The binder in this study covered a largely helical face of Fur-regulated basic protein A from Bacillaceae. That face is rich in lysine and arginine, with nonpolar and aromatic side chains lying among them. The binder was an antibody Fv made of a heavy and a light variable domain, and positions are numbered sequentially along each chain, not by an antibody convention.

Target sequence: MFGKDKIKKKSIDEELIQKIHQLKIEKNRMSTLIKNSVDLNDGVYVDQECINGKYFFLLREARYRKVKGIH

Starting design: VH: DVQLQESGPGLVKPSQSLSLTCSVTGYSITSDHYWSWIRQFPGNKLEWMGYIEADGDTTFNPSLKSRFSITRDTSKNQFFLKLNSVTTEDTATYYCTREPIGEPSSGFWGQGTSVTVSS VL: DIQLTQTTSSLSASLGDRVTISCRASQDVYLFLNWYQQKPDGTVKLLIYYADDLQSGVPSRFTASGSGRDYSLAISNLEQEDIATYFCQQMLYSPETFGGGTKLEIK

Folding the sequences together gives this model.
Amino acid sequence: MFGKDKIKKKSIDEELIQKIHQLKIEKNRMSTLIKNSVDLNDGVYVDQECINGKYFFLLREARYRKVKGIH
Amino acid sequence: DVQLQESGPGLVKPSQSLSLTCSVTGYSITSDHYWSWIRQFPGNKLEWMGYIEADGDTTFNPSLKSRFSITRDTSKNQFFLKLNSVTTEDTATYYCTREPIGEPSSGFWGQGTSVTVSS
Amino acid sequence: DIQLTQTTSSLSASLGDRVTISCRASQDVYLFLNWYQQKPDGTVKLLIYYADDLQSGVPSRFTASGSGRDYSLAISNLEQEDIATYFCQQMLYSPETFGGGTKLEIK
Repeated sequence: MFGKDKIKKKSIDEELIQKIHQLKIEKNRMSTLIKNSVDLNDGVYVDQECINGKYFFLLREARYRKVKGIH
Repeated sequence: DVQLQESGPGLVKPSQSLSLTCSVTGYSITSDHYWSWIRQFPGNKLEWMGYIEADGDTTFNPSLKSRFSITRDTSKNQFFLKLNSVTTEDTATYYCTREPIGEPSSGFWGQGTSVTVSS
Repeated sequence: DIQLTQTTSSLSASLGDRVTISCRASQDVYLFLNWYQQKPDGTVKLLIYYADDLQSGVPSRFTASGSGRDYSLAISNLEQEDIATYFCQQMLYSPETFGGGTKLEIK
């Protein structure tokens, strides 16, 4: 059980960092799209807010796991 | 606009306690974010002291051990620093901050308040 | 604790120049690195968070990059108001830590 739990925790941390990087790329693409466009529909702004929300949430989660880890 | 302002005594005697207040306007300290104390020593070295989260959870620099605490008054939208048993090595400029994780316009610092520990 | 090293403690440049300030972490900080500007009067402003995200209201002539242990802040088209000390900060590992600062002087 301990070995499995360590592997699970380590895998989740790697997936978390990778997801954060993916969301950062998506956030930057969305920001560029909006800046270079006119008359975008409301769905684009909703998507932007969703991407931003996930991004900042995962940043806080990564800090929590690293800061609060074993201690 | 979010603004933070430090207040408190500028002079404290050794072995006494330092108490500082951070007054926050434009955003509720219980809504989101991490609310921190940071100090700058003579010679420009910056030290993170700790933070209190929107839900009241705190995290402190181990270098301060049990001397340091952060509390708050949510009805006044203020959070506080208390540092016990001060020495001349605690002489610094103290800043309160909102850390830059969160919504756009993310991080802010107060103007800082100078504290001298001297007999 | 994570050490952040800014090897250049002071630099001088001319108006209109481009300068780059470096920050090296003692281990990977996974892009959790911020840049701050401290003016001579002691006021501090966030410039960059999470390696290259620009704080609202900061001019686009401030840019940043990096990954792993190595990060940099670039300032293009230097202006008089850029006279300041620049600090990096990592905010992933506790305790959060700062670099020693790089003082920028114009002329």

All the structures and binding outcomes described here came from computation, and none was measured. Each new design carried one substitution and was compared with the working design, meaning the best one found up to that point.

The first design changed D to Y at position 32 of the heavy chain, in CDR-H1, where the aspartate formed a salt bridge with target R60. Predicted affinity decreased, and the starting sequence remained the working design. The variant could not be placed reliably on the target, so its contacts were unknown, but a tyrosine could not have supplied the negative charge that paired with the arginine.

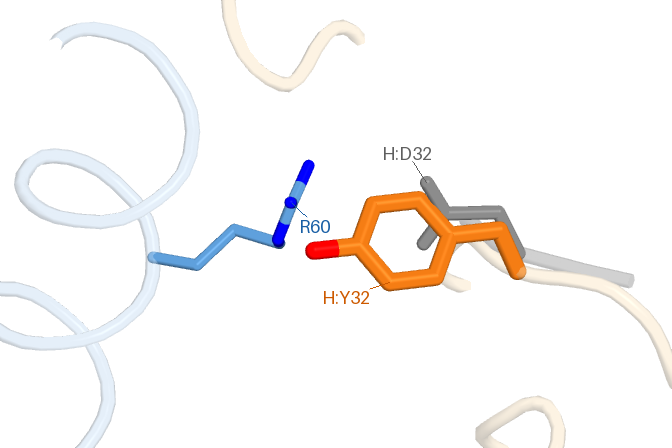
Heavy D to Y at position 32, overlaid on the earlier pose beside target R60, with the old side chain gray, the new one orange and target residues blue. Here and below, any dashes link polar atoms that lie close in one sampled model; the text goes by what most predictions agree on, which may be fewer bonds.

In CDR-L2, light D52 made a salt bridge with target K24. With D to Q at position 52, predicted binding was weaker, and the substitution was dropped. Again the model settled on no dependable arrangement. Glutamine is polar but neutral, so the loss of charge beside the lysine was a plausible cause.

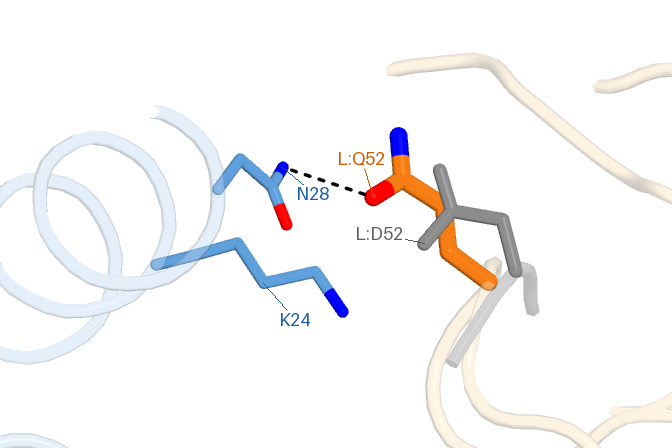
Light D to Q at position 52, with target K24 and N28.

Its neighbor, light D53, formed salt bridges with target K24 and K27 and a hydrogen bond with target Y55. The substitution D to N at position 53 increased predicted affinity, and this became the working design. The asparagine hydrogen-bonded to target K27 and lay against target F56, and the binder shifted on the target. Heavy T59 lost its hydrogen bond to target K68, while light Y50 lost its contact with target I20 and its backbone hydrogen bond to target K24. A neutral amide may have suited the aromatic surroundings better than a carboxylate, although the shift made it hard to single out a cause.

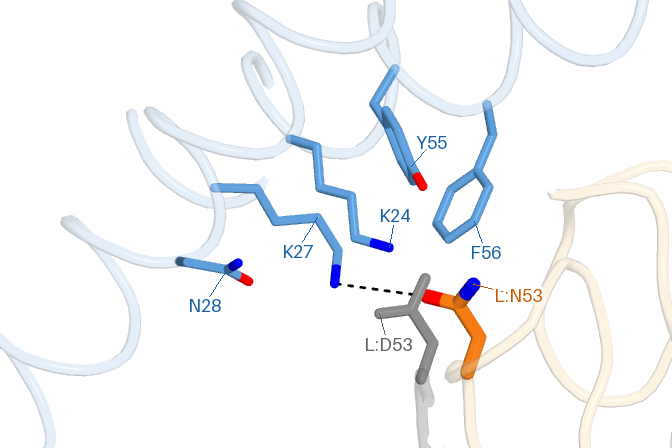
Light D to N at position 53, with target K24, K27, N28, Y55 and F56.

In the working design, heavy E53 in CDR-H2 was paired with target K68 through a salt bridge. A design with E to D at position 53 scored below it and was set aside. No trustworthy structure of the complex emerged. Aspartate keeps the charge but is one methylene shorter, which suggested that the placement of the carboxylate mattered.

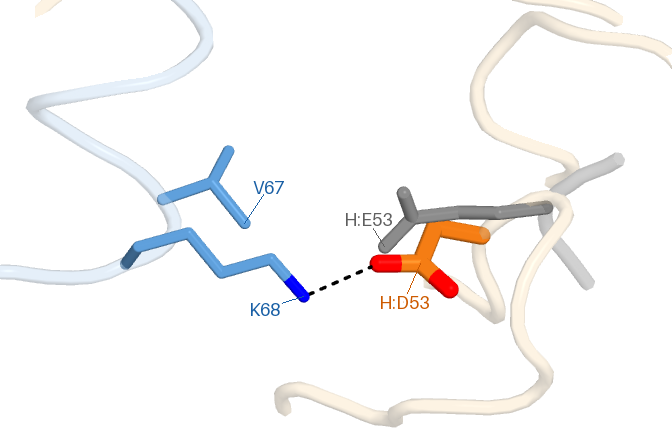
Heavy E to D at position 53, with target V67 and K68.

Light F32, in CDR-L1, rested against target L59 and R63. Changing F to L at position 32 left predicted affinity about the same, and phenylalanine was retained. Leucine touched the same residues, so an aliphatic side chain could apparently provide this packing about as well as a phenyl ring.

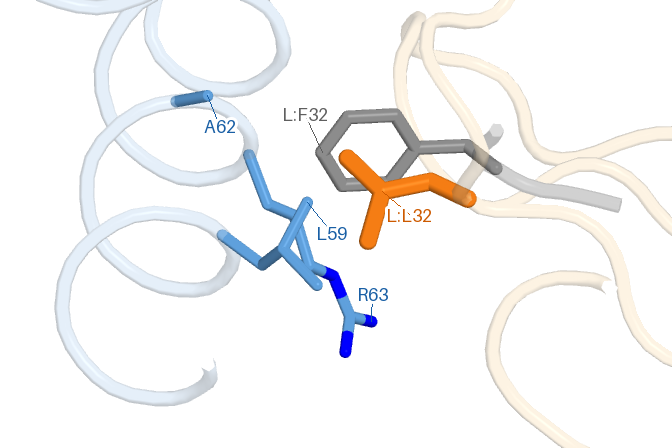
Light F to L at position 32, with target L59, A62 and R63.

The next design had Y to W at position 51 of the heavy chain, a CDR-H2 site where the tyrosine only grazed target R63 and V67. It was inferior by the score and was not kept. The larger ring did pack against both residues, and light L31 gained contact with target K24. These added contacts did not explain the decline, and showed that a more extensive interface need not score higher.

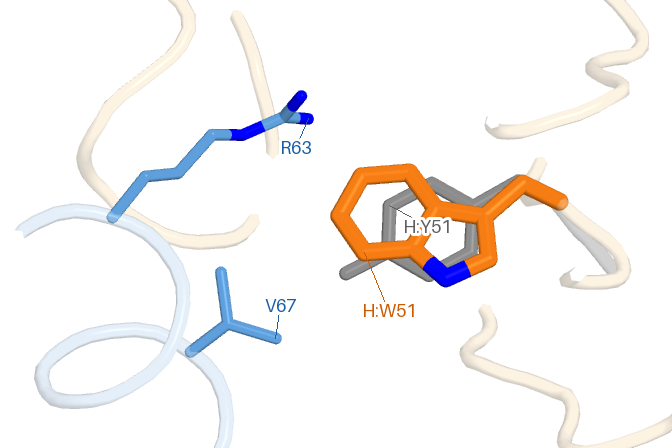
Heavy Y to W at position 51, with target R63 and V67.

Heavy D32, the salt-bridge partner of target R60, was then varied by D to V at position 32. Predicted affinity was lower, so the aspartate stayed. Valine made no lasting contact with the target, and a new backbone hydrogen bond from heavy I101 to target R60 evidently did not compensate. Two neutral replacements of quite different size had now given the same result, pointing to the value of the charge.

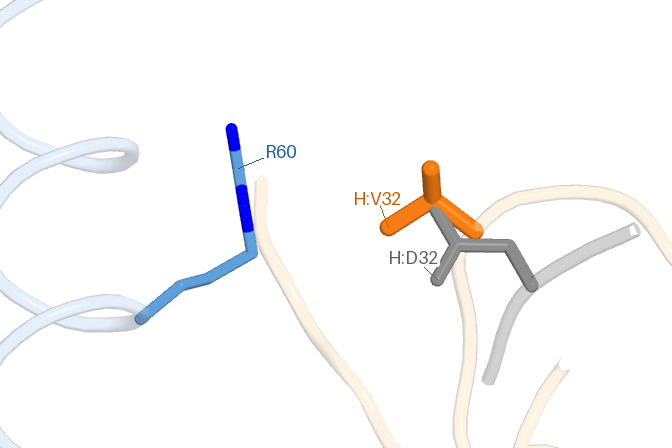
Heavy D to V at position 32, with target R60.

In CDR-H3, heavy I101 by now made only glancing contact with target R60. With I to Q at position 101, predicted binding was much stronger, and the variant became the working design. Glutamine packed against the arginine, and contacts appeared elsewhere too: heavy D55 formed a salt bridge with target K68, and light Y30 and L92 met target I12. A flexible polar side chain probably suited the charged arginine better than a branched hydrocarbon did, and may have let the whole Fv sit more closely.

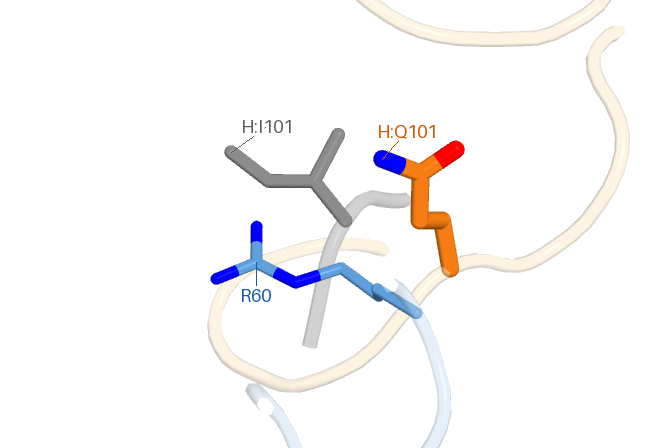
Heavy I to Q at position 101, with target R60.

On this new background, E to D at position 53 of the heavy chain was tested again, the glutamate still being paired with target K68. Predicted affinity decreased, and glutamate was retained. Aspartate kept the salt bridge, but heavy D55 lost its own to the same lysine, and heavy Y34 lost contact with target V67. The shorter side chain may have held the lysine only at the expense of the neighboring interactions.

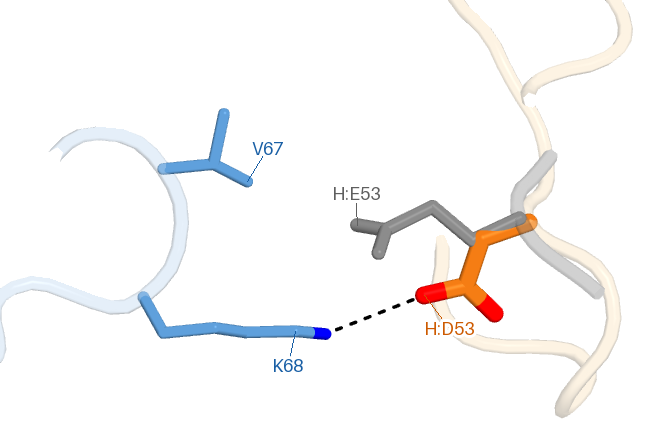
Heavy E to D at position 53 in the design carrying heavy Q101, with target V67 and K68.

Light Y30, in CDR-L1, lay against target I12 and I17. The design with Y to K at position 30 scored below the working design and was discarded. Lysine kept contact with target I17 but not I12, which light L92 also lost, although light L31 gained contact with target H21 and light Y49 with target F56. A slender, charged side chain was probably a poor cover for the two isoleucines.

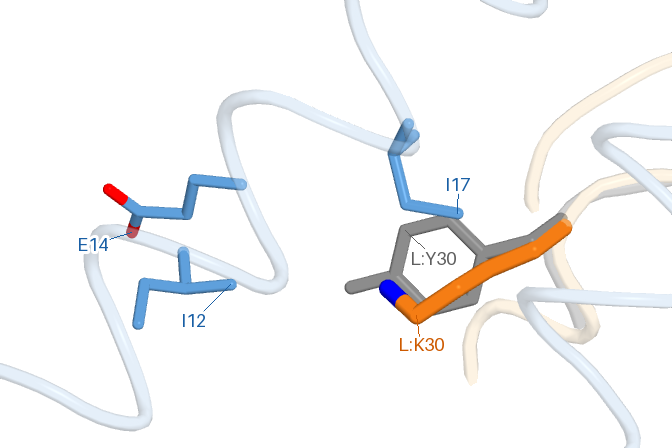
Light Y to K at position 30, with target I12, E14 and I17.

Another design introduced F to Y at position 32 of the light chain, where the ring packed against target L59 and R63. Predicted affinity was higher, and the substitution joined light N53 and heavy Q101 in the working design. Tyrosine preserved the packing and added a hydrogen bond to the backbone of target L59, while light L92 lost contact with target R63. Since tyrosine differs from phenylalanine only by a hydroxyl, that bond was the likely source of the gain.

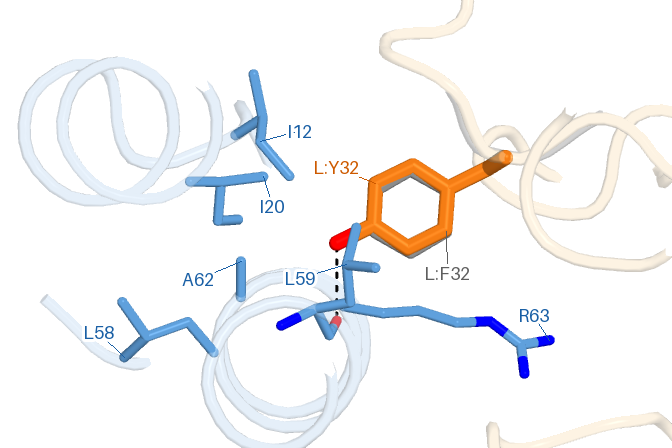
Light F to Y at position 32, with target I12, I20, L58, L59, A62 and R63.

With light Y32 in place, Y to K at position 30 of the light chain was repeated, again removing the ring that covered target I12 and I17. Predicted binding was weaker, and tyrosine stayed. This time the lysine merely brushed target I17. Light N53 regained a hydrogen bond to target K27, but light L92 lost a backbone hydrogen bond to target K66. Poor coverage of the nonpolar patch again seemed responsible.

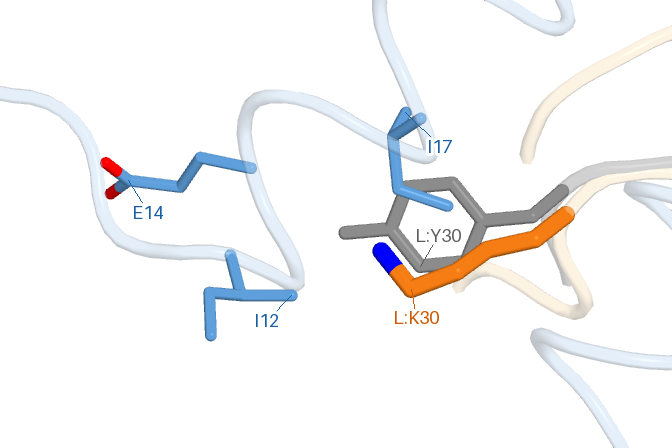
Light Y to K at position 30 in the design carrying light Y32, with target I12, E14 and I17.

The same tyrosine, still against target I12 and I17, was next altered by Y to F at position 30. The design scored level with the working design and did not replace it. Phenylalanine covered both isoleucines, and light Y32 also reached target I12. Here, in contrast to light position 32, the ring appeared to do the work and the hydroxyl was dispensable.

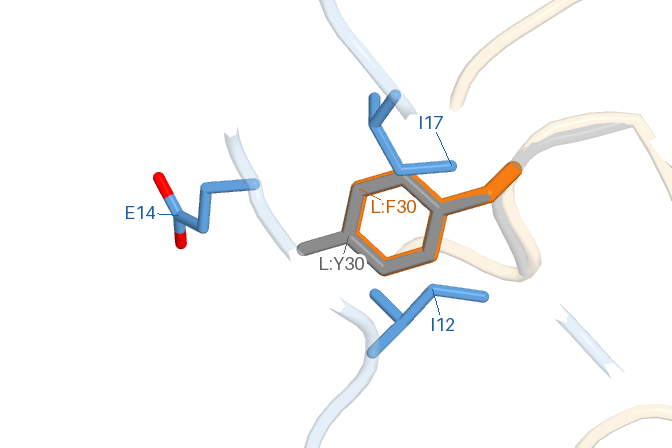
Light Y to F at position 30, with target I12, E14 and I17.

Heavy E99, in CDR-H3, formed a salt bridge with target R63. After E to D at position 99, predicted affinity was essentially unchanged, and glutamate was kept. Aspartate maintained the bridge, and light Y32 gained contact with target I12. This site seemed to accommodate a shorter acid more readily than heavy position 53 had.

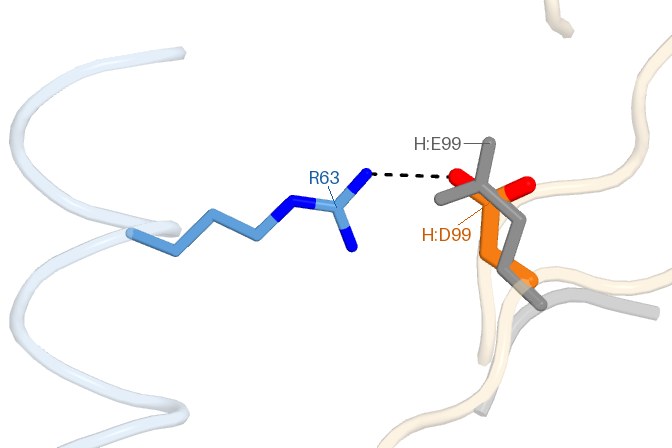
Heavy E to D at position 99, with target R63.

Light L31, in CDR-L1, sat at the edge of contact with target I20, H21, K24 and Y55. The substitution L to R at position 31 lowered predicted affinity sharply and was rejected. The model gave no reliable placement from which to read contacts. A long cationic side chain near target K24 could have caused repulsion, crowding or both.

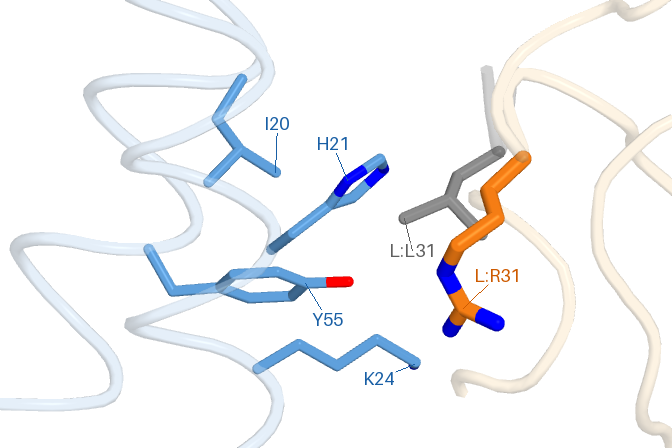
Light L to R at position 31, overlaid on the earlier pose, with target I20, H21, K24 and Y55.

A further design had Y to R at position 30 of the light chain, replacing the ring on target I12 and I17. It scored far below the working design, which stayed as it was. Arginine kept only the contact with target I17. Light Y32 gained a hydrogen bond to the backbone of target R63, and light N53 one to target K27. However, heavy Y34 parted from target V67, heavy D55 lost its salt bridge with target K68, and light L92 lost its backbone hydrogen bond to target K66. Like lysine, arginine appeared ill suited to the nonpolar patch, and the disturbance extended to the heavy chain.

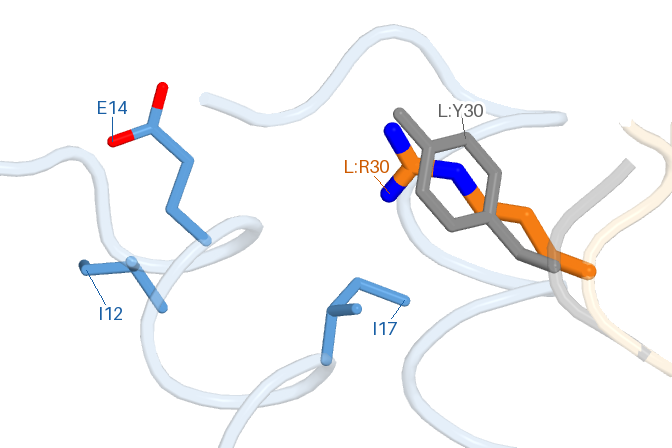
Light Y to R at position 30, with target I12, E14 and I17.

Light D52, still in a salt bridge with target K24, was lengthened by D to E at position 52. Predicted binding was about as strong as before, and aspartate was retained. Glutamate only skimmed target K24, K27, N28 and Y55. Taken with the earlier glutamine result, this suggested that a negative charge near the lysines mattered more than one precise salt bridge.

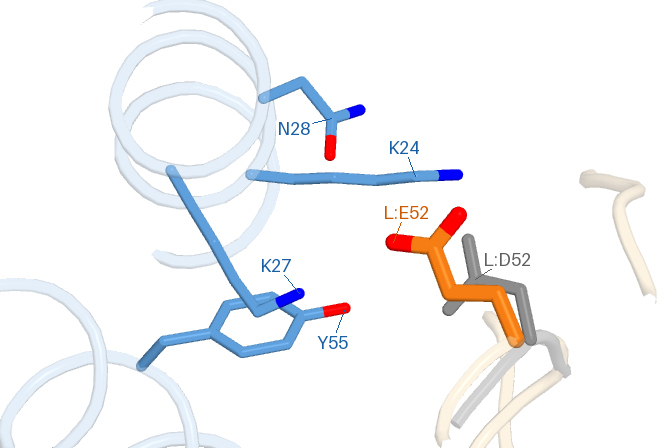
Light D to E at position 52, with target K24, K27, N28 and Y55.

Light Y32 packed against target L59 and R63 and hydrogen-bonded to the backbone of the former. With Y to L at position 32, the design was far inferior by the score, and tyrosine was kept. Leucine preserved the packing but could not make the hydrogen bond. Light L31 gained contact with target Y55, but the heavy Y34, heavy D55 and light L92 interactions with target V67, K68 and K66, respectively, were disrupted. Because leucine had earlier matched phenylalanine, the missing hydroxyl was a likely cause, though the changed background may have contributed to the size of the drop.

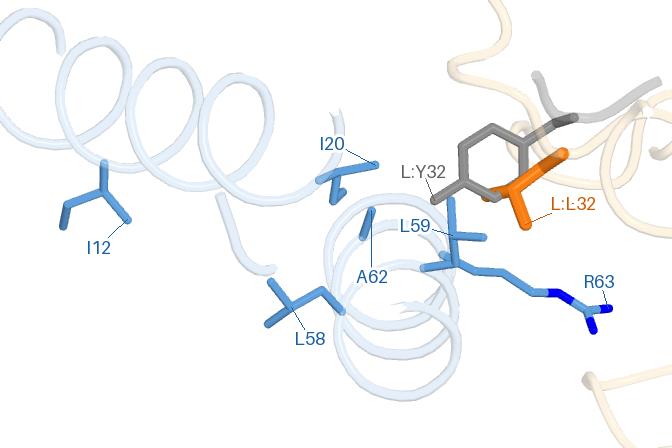
Light Y to L at position 32, with target I12, I20, L58, L59, A62 and R63.

The best design overall combined D to N at light position 53, I to Q at heavy position 101 and F to Y at light position 32. Its predicted affinity was far higher than that of the starting design, and its interface was modelled with confidence.

Final design: VH: DVQLQESGPGLVKPSQSLSLTCSVTGYSITSDHYWSWIRQFPGNKLEWMGYIEADGDTTFNPSLKSRFSITRDTSKNQFFLKLNSVTTEDTATYYCTREPQGEPSSGFWGQGTSVTVSS VL: DIQLTQTTSSLSASLGDRVTISCRASQDVYLYLNWYQQKPDGTVKLLIYYADNLQSGVPSRFTASGSGRDYSLAISNLEQEDIATYFCQQMLYSPETFGGGTKLEIK

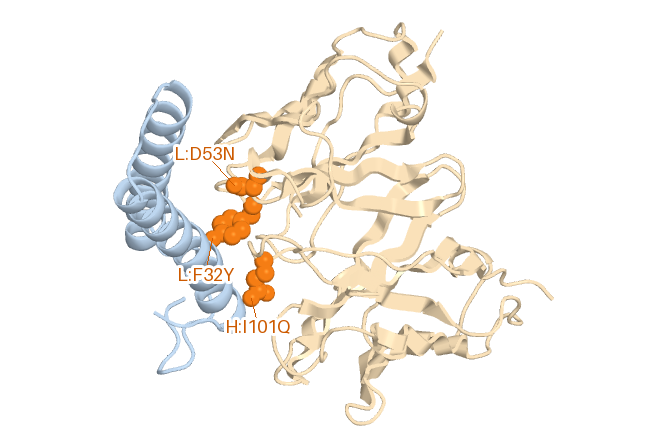
The whole final complex, with the target pale blue, the binder pale orange and side chains that differ from the start shown as orange spheres.

Overall, the predictions favored acidic partners for the target's basic residues. Target K68 was held by heavy E53, D55 and D57, with glutamate preferred at position 53. Target R63 paired with light E96 and heavy E99, where aspartate served equally, and target K24 with light D52, where glutamate was tolerated. Beside target R60, the predictions favored glutamine over isoleucine at heavy 101, and aspartate at heavy 32 when tested, although that salt bridge was not among the final contacts. Light 53 was the exception to the preference for acids, doing better as asparagine against target F56.

The predictions also favored an aromatic ring at light 30 over target I12 and I17, and tyrosine at light 32 to pack against target L59 and bond to its backbone. Heavy Y34 and light Y50, M91, L92 and Y93 completed the modelled interface but were not varied. The changes to avoid, by the same predictions, were positive charge at light 30 or 31, removal of the acid at heavy 32 or light 52, a shorter acid at heavy 53, tryptophan at heavy 51, and loss of the hydroxyl at light 32.